The target is a PilZ domain-containing protein from a Verrucomicrobiota bacterium.

Target sequence: MKRPNYFTGQLLSADDFTAEQDYHRGKQRRHNLLYHGFGVVQGLKVSTVNENRGSTVVVEPGFAIDSAGNEIQLCTRVEFHLPKSLTAIQVGIRFSERFCEPAPIVSDATALVSQPSRVQEGCEVLLGAVSVPQGSRAKHQGRGASVNILPLAHLVRTGCAWHVNRKFKAPHAH

Starting nanobody binder, numbered sequentially along its chain: QVQLVESGGGLVQAGGSLRLSCAASGSISDAIKMGWYRQAPGKQRELVAAIIGNIYTRYADSVKGRFTLSRDNAKNTVYLQMNSLKPEDTAVYYCNVLDYDEYWGQGTQVTVSS

Predicted structure:
Amino acid sequence: MKRPNYFTGQLLSADDFTAEQDYHRGKQRRHNLLYHGFGVVQGLKVSTVNENRGSTVVVEPGFAIDSAGNEIQLCTRVEFHLPKSLTAIQVGIRFSERFCEPAPIVSDATALVSQPSRVQEGCEVLLGAVSVPQGSRAKHQGRGASVNILPLAHLVRTGCAWHVNRKFKAPHAH
Amino acid sequence: QVQLVESGGGLVQAGGSLRLSCAASGSISDAIKMGWYRQAPGKQRELVAAIIGNIYTRYADSVKGRFTLSRDNAKNTVYLQMNSLKPEDTAVYYCNVLDYDEYWGQGTQVTVSS
Repeated sequence: MKRPNYFTGQLLSADDFTAEQDYHRGKQRRHNLLYHGFGVVQGLKVSTVNENRGSTVVVEPGFAIDSAGNEIQLCTRVEFHLPKSLTAIQVGIRFSERFCEPAPIVSDATALVSQPSRVQEGCEVLLGAVSVPQGSRAKHQGRGASVNILPLAHLVRTGCAWHVNRKFKAPHAH
Repeated sequence: QVQLVESGGGLVQAGGSLRLSCAASGSISDAIKMGWYRQAPGKQRELVAAIIGNIYTRYADSVKGRFTLSRDNAKNTVYLQMNSLKPEDTAVYYCNVLDYDEYWGQGTQVTVSS
């Protein structure tokens, strides 16, 4: 792994600062994978609530490491309505990033242009099948939505009630 | 940006062997993780084998002792030697490289007939 070496009189660009960030992010992810592995570290318990008006899935707060070594923190409980059209659903969680906080830039064009000045880290709880993008139409994204989804639970519906499938074991990290 | 191209998949009899290759368009010597995942019809993608930090190779329990992951940095290529193949190994196999971004190949089909 390489990192920038700074010296007096050096000309710096955004690429140099990005390389600095990437180095440290890469070391953190490598550390996580080598020392802890990936999976649920704490919390992220999944349960179902079955009521007359419908069923919901509940995911409790917690912490995980995904298979890319990203740290996933769910700070607040999340709930989703379970669809009546399905009988089996997978619950997963993924690391996410969102560009935010527009800042102006200088441009050769006479129009004002802005770029996001911050990246907000977060996570997304997902219902449904998890797949790797296939073919030329689906590409792996470097920012935004990761295809690296950590499975938390499988849900099955018997009659009108949803249950957590106890035969599925979510991966765990240490 | 790194592009990954898999090859070496195909149809093989149970007990047979295949070697998968993944050619990268750029250097893989500093990758955080590189290896192979697979996805069988109706199942989620699972890790098969990965080299982490250029020093540790992790295998799925179902393939330990049968599969060997290796790399050739001069050719920017990752190999998966698959021996003693079983029908349960039938899947699309995806090459994966984690650098600062995560890269995936298009996949190569492996079919093991009984």

Every structure and outcome here is computed, not measured.

The first variant, p.Lys33Tyr, replaces a flexible, positive side chain in CDR1 with an aromatic ring. The starting design cannot be placed reliably on the target, so Lys33 has no known partners. Predicted call: worse. Tyr33 cannot be placed either, so contacts offer no explanation, and the starting design remains the current lead.

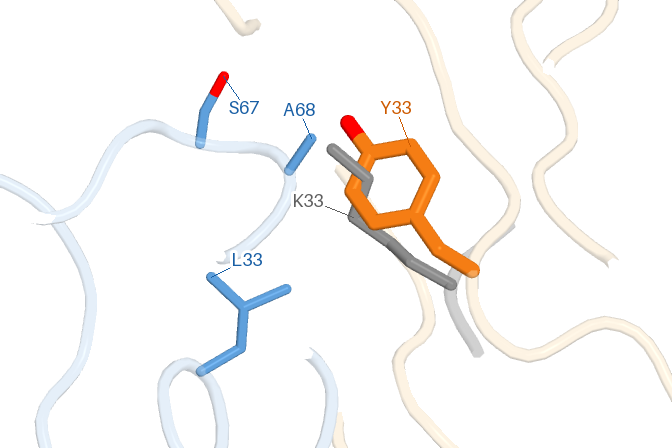
The p.Lys33Tyr swap, with the old side chain in gray, the new one in orange, and target Leu33, Ser67 and Ala68 in blue. Here and below, any dashes link polar atoms that lie close in one sampled model; the text follows the consensus of the predictions, so the two can differ.

The binder is altered by p.Glu102Lys/p.Tyr103Phe, reversing a charge and removing a hydroxyl at two CDR3 positions with unknown contacts. Its predicted grip loosens. The binding mode stays uncertain, and neither swap can be blamed alone.

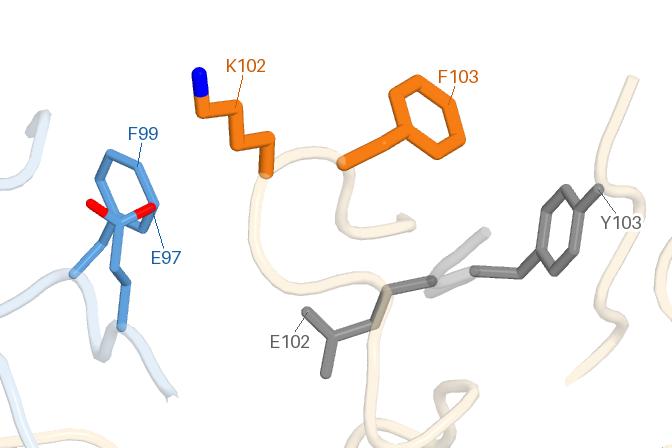
The p.Glu102Lys/p.Tyr103Phe swaps with target Glu97 and Phe99, the old binder overlaid on the new pose.

In CDR3, p.Leu98Gly/p.Tyr103Phe removes a hydrophobic side chain and the same hydroxyl, neither with an established partner. The effect on predicted binding is negative. No dependable interface emerges; glycine might make the loop too flexible, but that is conjecture.

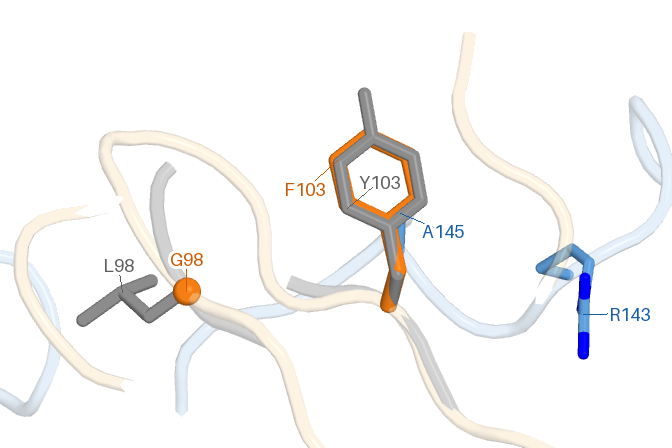
The p.Leu98Gly/p.Tyr103Phe swaps with target Arg143 and Ala145, the old binder overlaid on the new pose.

Consider p.Leu98Glu/p.Tyr100Gly, which adds an acid and removes a ring at CDR3 positions whose contacts are unresolved. It is predicted to reduce binding. Losing two large nonpolar surfaces could matter, but the model is too uncertain to show it.

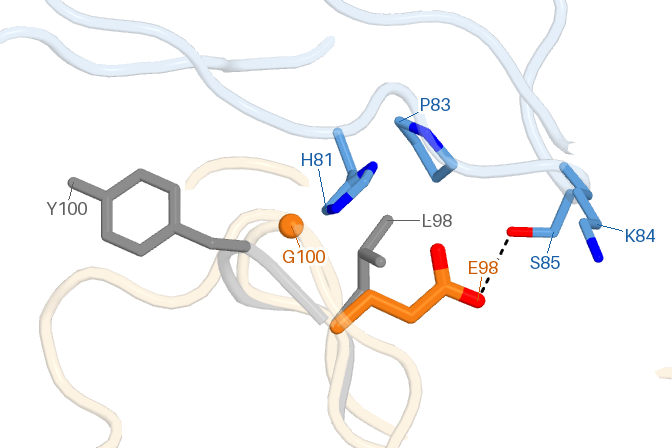
The p.Leu98Glu/p.Tyr100Gly swaps with target His81, Pro83, Lys84 and Ser85, the old binder overlaid on the new pose.

With p.Ile52Gly/p.Asp99Gly, CDR2 loses a branched hydrophobic side chain and CDR3 an acid, neither yet located on the target. Predicted call: worse. Placement remains unreliable, so lost contacts cannot be distinguished from added flexibility.

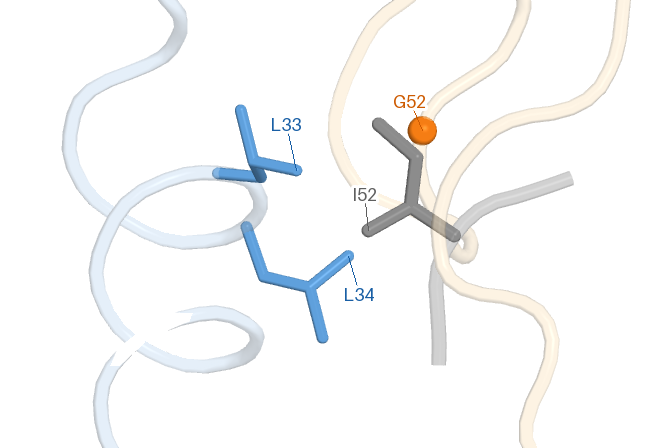
The p.Ile52Gly swap with target Leu33 and Leu34.

CDR1 is altered by p.Ile32Gln, exchanging a hydrophobic residue of uncertain role for a polar amide. The modelled grip weakens. Gln32 has no trustworthy contacts, though this single swap suggests that isoleucine's shape or nonpolar character is useful.

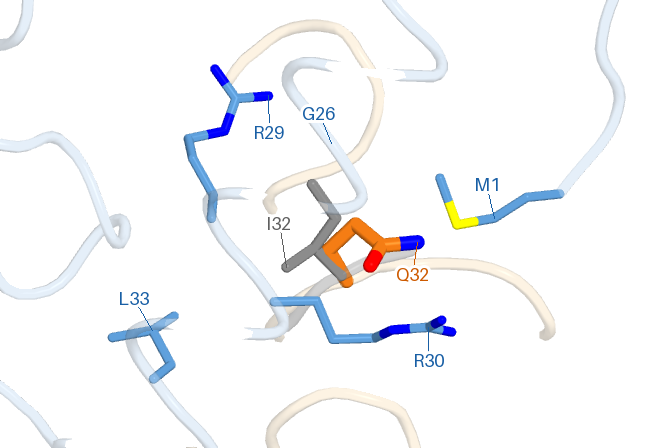
The p.Ile32Gln swap with target Gly26, Arg29, Arg30 and Leu33.

The swap p.Gly53Gln adds a long polar side chain in CDR2, where glycine has no assignable partner. Its computed effect on binding is negative. The pose is still unsettled; limited room or a need for a compact turn are possible reasons.

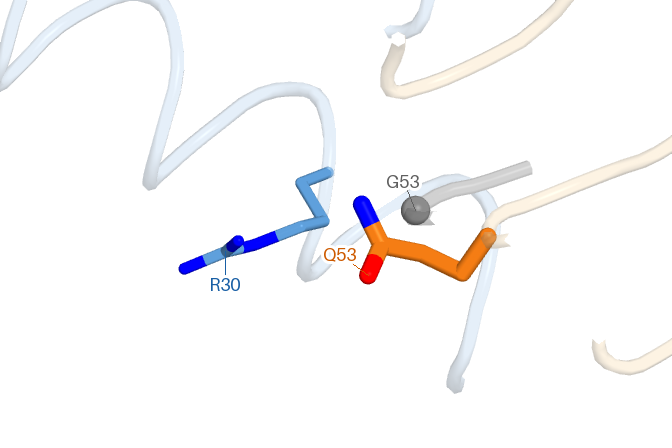
The p.Gly53Gln swap with target Arg30.

Now take p.Lys33Leu, which removes the charge of the unplaced CDR1 lysine while keeping much of its bulk. Predicted binding is about the same, and the swap is not kept. Contacts remain unknown, but the positive charge seems dispensable.

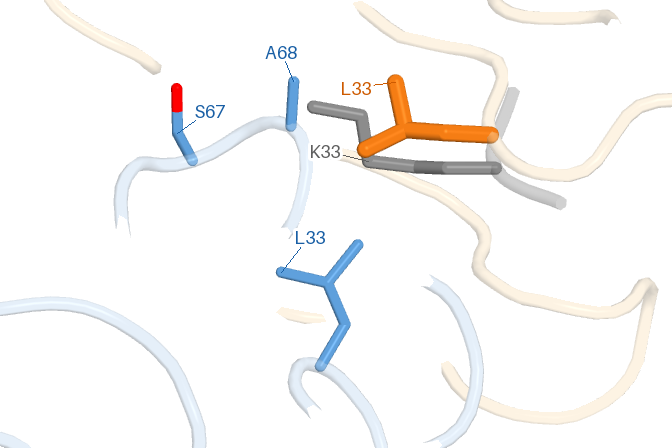
The p.Lys33Leu swap with target Leu33, Ser67 and Ala68.

The pair p.Gly53Glu/p.Glu102Gln adds an acid to CDR2 and neutralizes one in CDR3, again at positions without defined partners. Predicted call: worse. There is no reliable pose to interpret. The result fits a dislike of long side chains at binder position 53, although Gln102 could also be responsible.

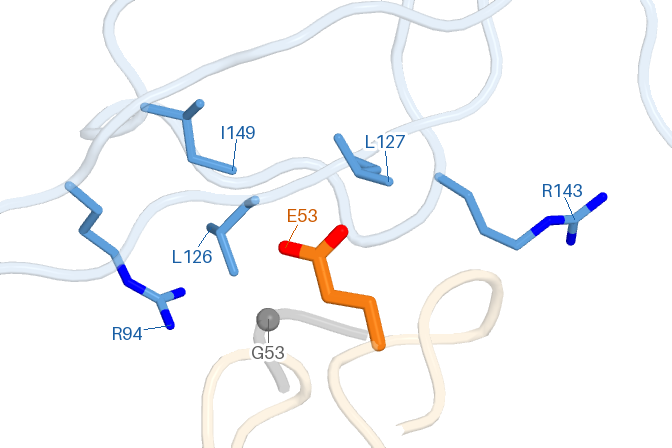
The p.Gly53Glu swap with target Arg94, Leu126, Leu127, Arg143 and Ile149, the old binder overlaid on the new pose.

The starting design is next altered by p.Tyr56Arg, replacing a CDR2 ring of unknown contacts with a long, positive side chain. The predicted grip tightens, and this variant becomes the current lead. The binder now has a credible pose, in which Arg56 hydrogen-bonds to the backbone of target Leu34. Arginine's reach and hydrogen-bond donors suit a backbone carbonyl, so it plausibly helps anchor the loop.

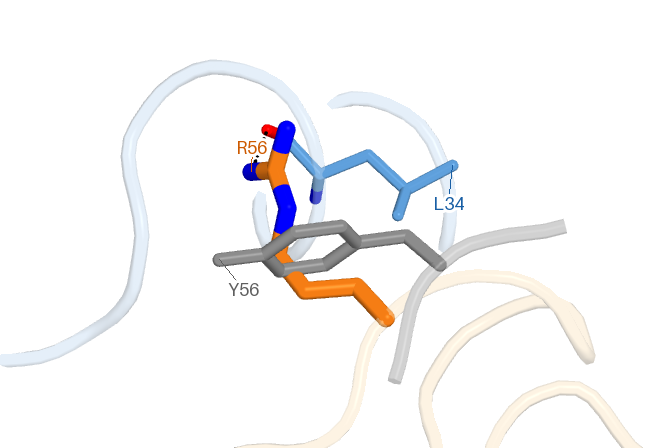
The p.Tyr56Arg swap with target Leu34.

On this lead, p.Tyr100Phe/p.Asp101Phe puts two phenylalanines in CDR3. Tyr100 rests against target Asp22 and hydrogen-bonds through its backbone to target Arg29, while Asp101 has no consistent partner. The effect on predicted binding is negative. Phe100 keeps both interactions and adds contact with target Met1, Tyr23 and Gly26. Phe101 only grazes target Asp22, and binder Arg58 meets target Phe38. These extra contacts do not explain the decline; losing the hydroxyl or the acid may cost more than they return.

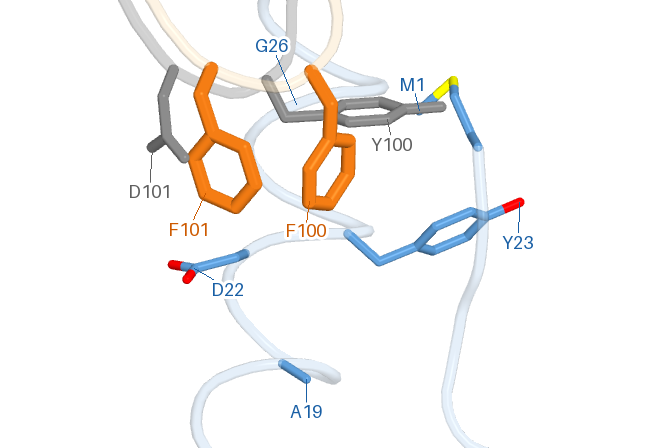
The p.Tyr100Phe/p.Asp101Phe swaps with target Met1, Asp22, Tyr23 and Gly26, the old binder overlaid on the new pose.

Look next at p.Leu98Tyr/p.Tyr100Arg. In the current lead, Leu98 lies against target Ala68, and Tyr100 engages target Asp22 and Arg29. The pair is predicted to reduce binding sharply, and the binder can no longer be placed reliably. A ring at position 98 may crowd the alanine, or arginine may be a poor substitute for the ring at 100; the two effects cannot be separated.

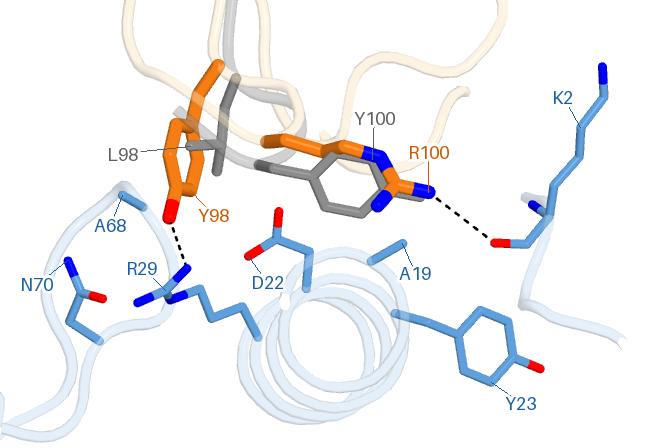
The p.Leu98Tyr/p.Tyr100Arg swaps with target Asp22, Tyr23, Arg29 and Ala68.

The variant p.Met34Val/p.Gly53Ala shortens a CDR1 side chain and adds a methyl group in CDR2. Neither old residue touches the target consistently. Predicted call: better, and both swaps join Arg56 in the current lead. Ala53 nestles against target Arg30 and Leu34, binder Arg58 gains contact with target Phe38, and Val34 has no stable partner. A methyl may fill a space too small for glutamine or glutamate, though Val34 could contribute by adjusting the nanobody's own packing.

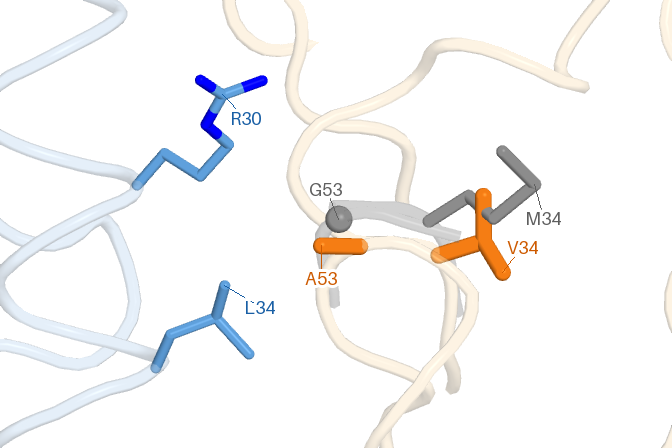
The p.Met34Val/p.Gly53Ala swaps with target Arg30 and Leu34.

The binder is altered by p.Tyr100Asp, shrinking the CDR3 residue that leans on target Asp22 and bonds through its backbone to target Arg29. The predicted grip loosens. Asp100 only brushes those two residues, and the hydrogen bond is gone. A short acid probably sacrifices the ring's packing and may be repelled by Asp22, so the lead keeps its tyrosine.

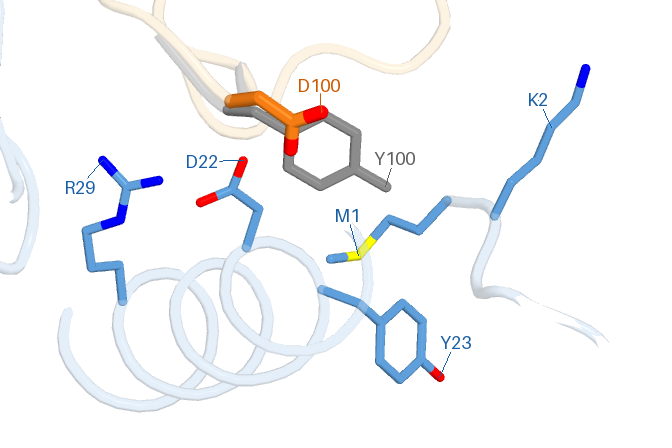
The p.Tyr100Asp swap with target Asp22, Tyr23 and Arg29.

The pair p.Lys33Thr/p.Leu98Asn puts compact polar residues in CDR1 and CDR3. Lys33 skims target Ser67 and Ala68, while Leu98 sits against that same alanine. The effect on predicted binding is strongly positive, and both swaps enter the current lead. Thr33 lightly touches target Leu33 and Ser67, and Asn98 keeps the Ala68 contact.

The gains appear elsewhere. The backbone of binder Asp30 hydrogen-bonds to target Arg30, framework Tyr37 packs against target Asn148, and framework Gln44 hydrogen-bonds to the backbone of target Leu126. Binder Tyr100 loses its backbone bond to target Arg29, so that bond seems inessential. The new side chains may let the whole binding face settle more snugly, but neither can take the credit alone.

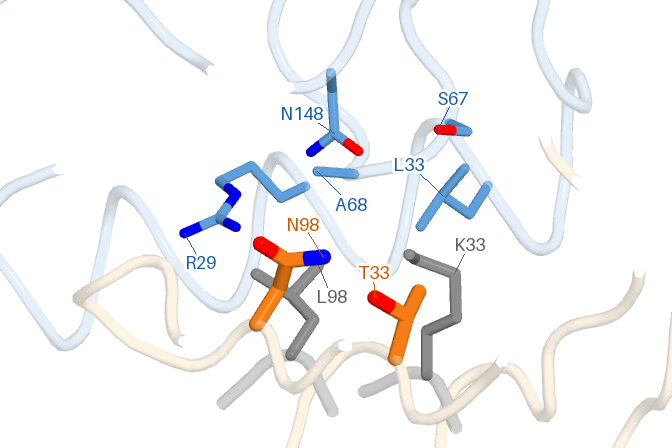
The p.Lys33Thr/p.Leu98Asn swaps with target Arg29, Leu33, Ser67, Ala68 and Asn148.

Consider p.Asp30Asn/p.Thr33Tyr, which removes a charge and adds a ring in CDR1. Asp30 bonds through its backbone to target Arg30, and Thr33 makes glancing contact with target Leu33 and Ser67. Predicted binding falls steeply, and no dependable pose remains. Tyrosine at binder position 33 also fares worse on its own in the starting design, which points toward crowding, although removing an acid near target Arg30 may add to the loss.

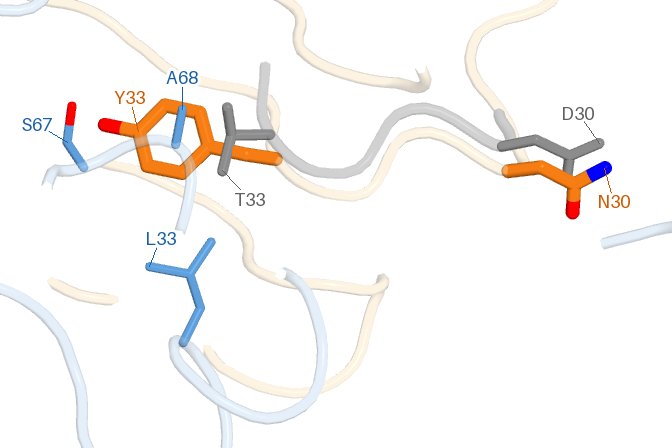
The p.Asp30Asn/p.Thr33Tyr swaps with target Leu33, Ser67 and Ala68.

The best design overall carries p.Lys33Thr/p.Met34Val/p.Gly53Ala/p.Tyr56Arg/p.Leu98Asn. It has a confidently modelled interface and is predicted to bind far better than the start.

Final sequence: QVQLVESGGGLVQAGGSLRLSCAASGSISDAITVGWYRQAPGKQRELVAAIIANIRTRYADSVKGRFTLSRDNAKNTVYLQMNSLKPEDTAVYYCNVNDYDEYWGQGTQVTVSS

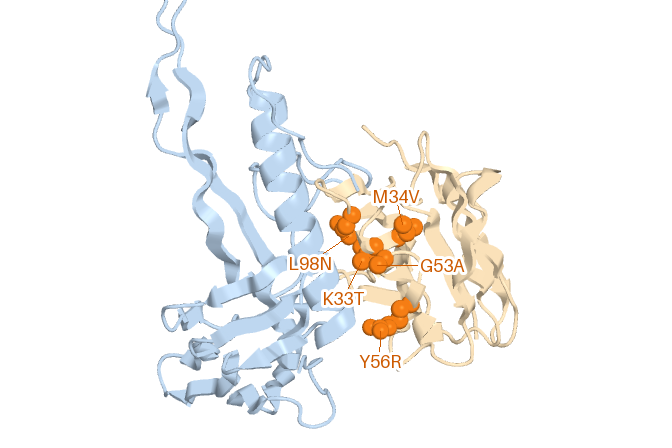
The whole final complex, with the target in pale blue, the binder in pale orange, and side chains that differ from the start as orange spheres.

The predictions favor a binder that covers the target's helical stretch from Arg29 to Leu34 with nonpolar side chains, here Ile32, Ile52, Ala53 and Ile55. Hydrogen bonds accompany this patch: binder Arg56 reaches the backbone of target Leu34, and the backbones of binder Asp30 and Asp99 meet target Arg30 and Arg29, respectively. Tyrosine is the preferred residue among those tried at binder position 100, against target Asp22. Compact polar residues at binder positions 33 and 98, tested as a pair, suit the target loop at Ser67 and Ala68.

The modelled interface also draws on the framework, which no swap probes. Binder Tyr37 hydrogen-bonds to target Ser67 and Asn148, and binder Gln44 to the backbone of target Gln90, Leu126 and Gly128. Binder Leu47 covers target Phe38, while binder Arg45 and Trp104 lie against target Val147. From CDR3, Glu102 adds hydrogen bonds to target Ser146 and the Val147 backbone.

On the binder, single swaps argue against glutamine at 32 or 53, tyrosine at 33 and aspartate at 100. Less certainly, because the swaps come in pairs, the predictions also disfavor tyrosine at 98, replacing Glu102, and cutting interface side chains back to glycine.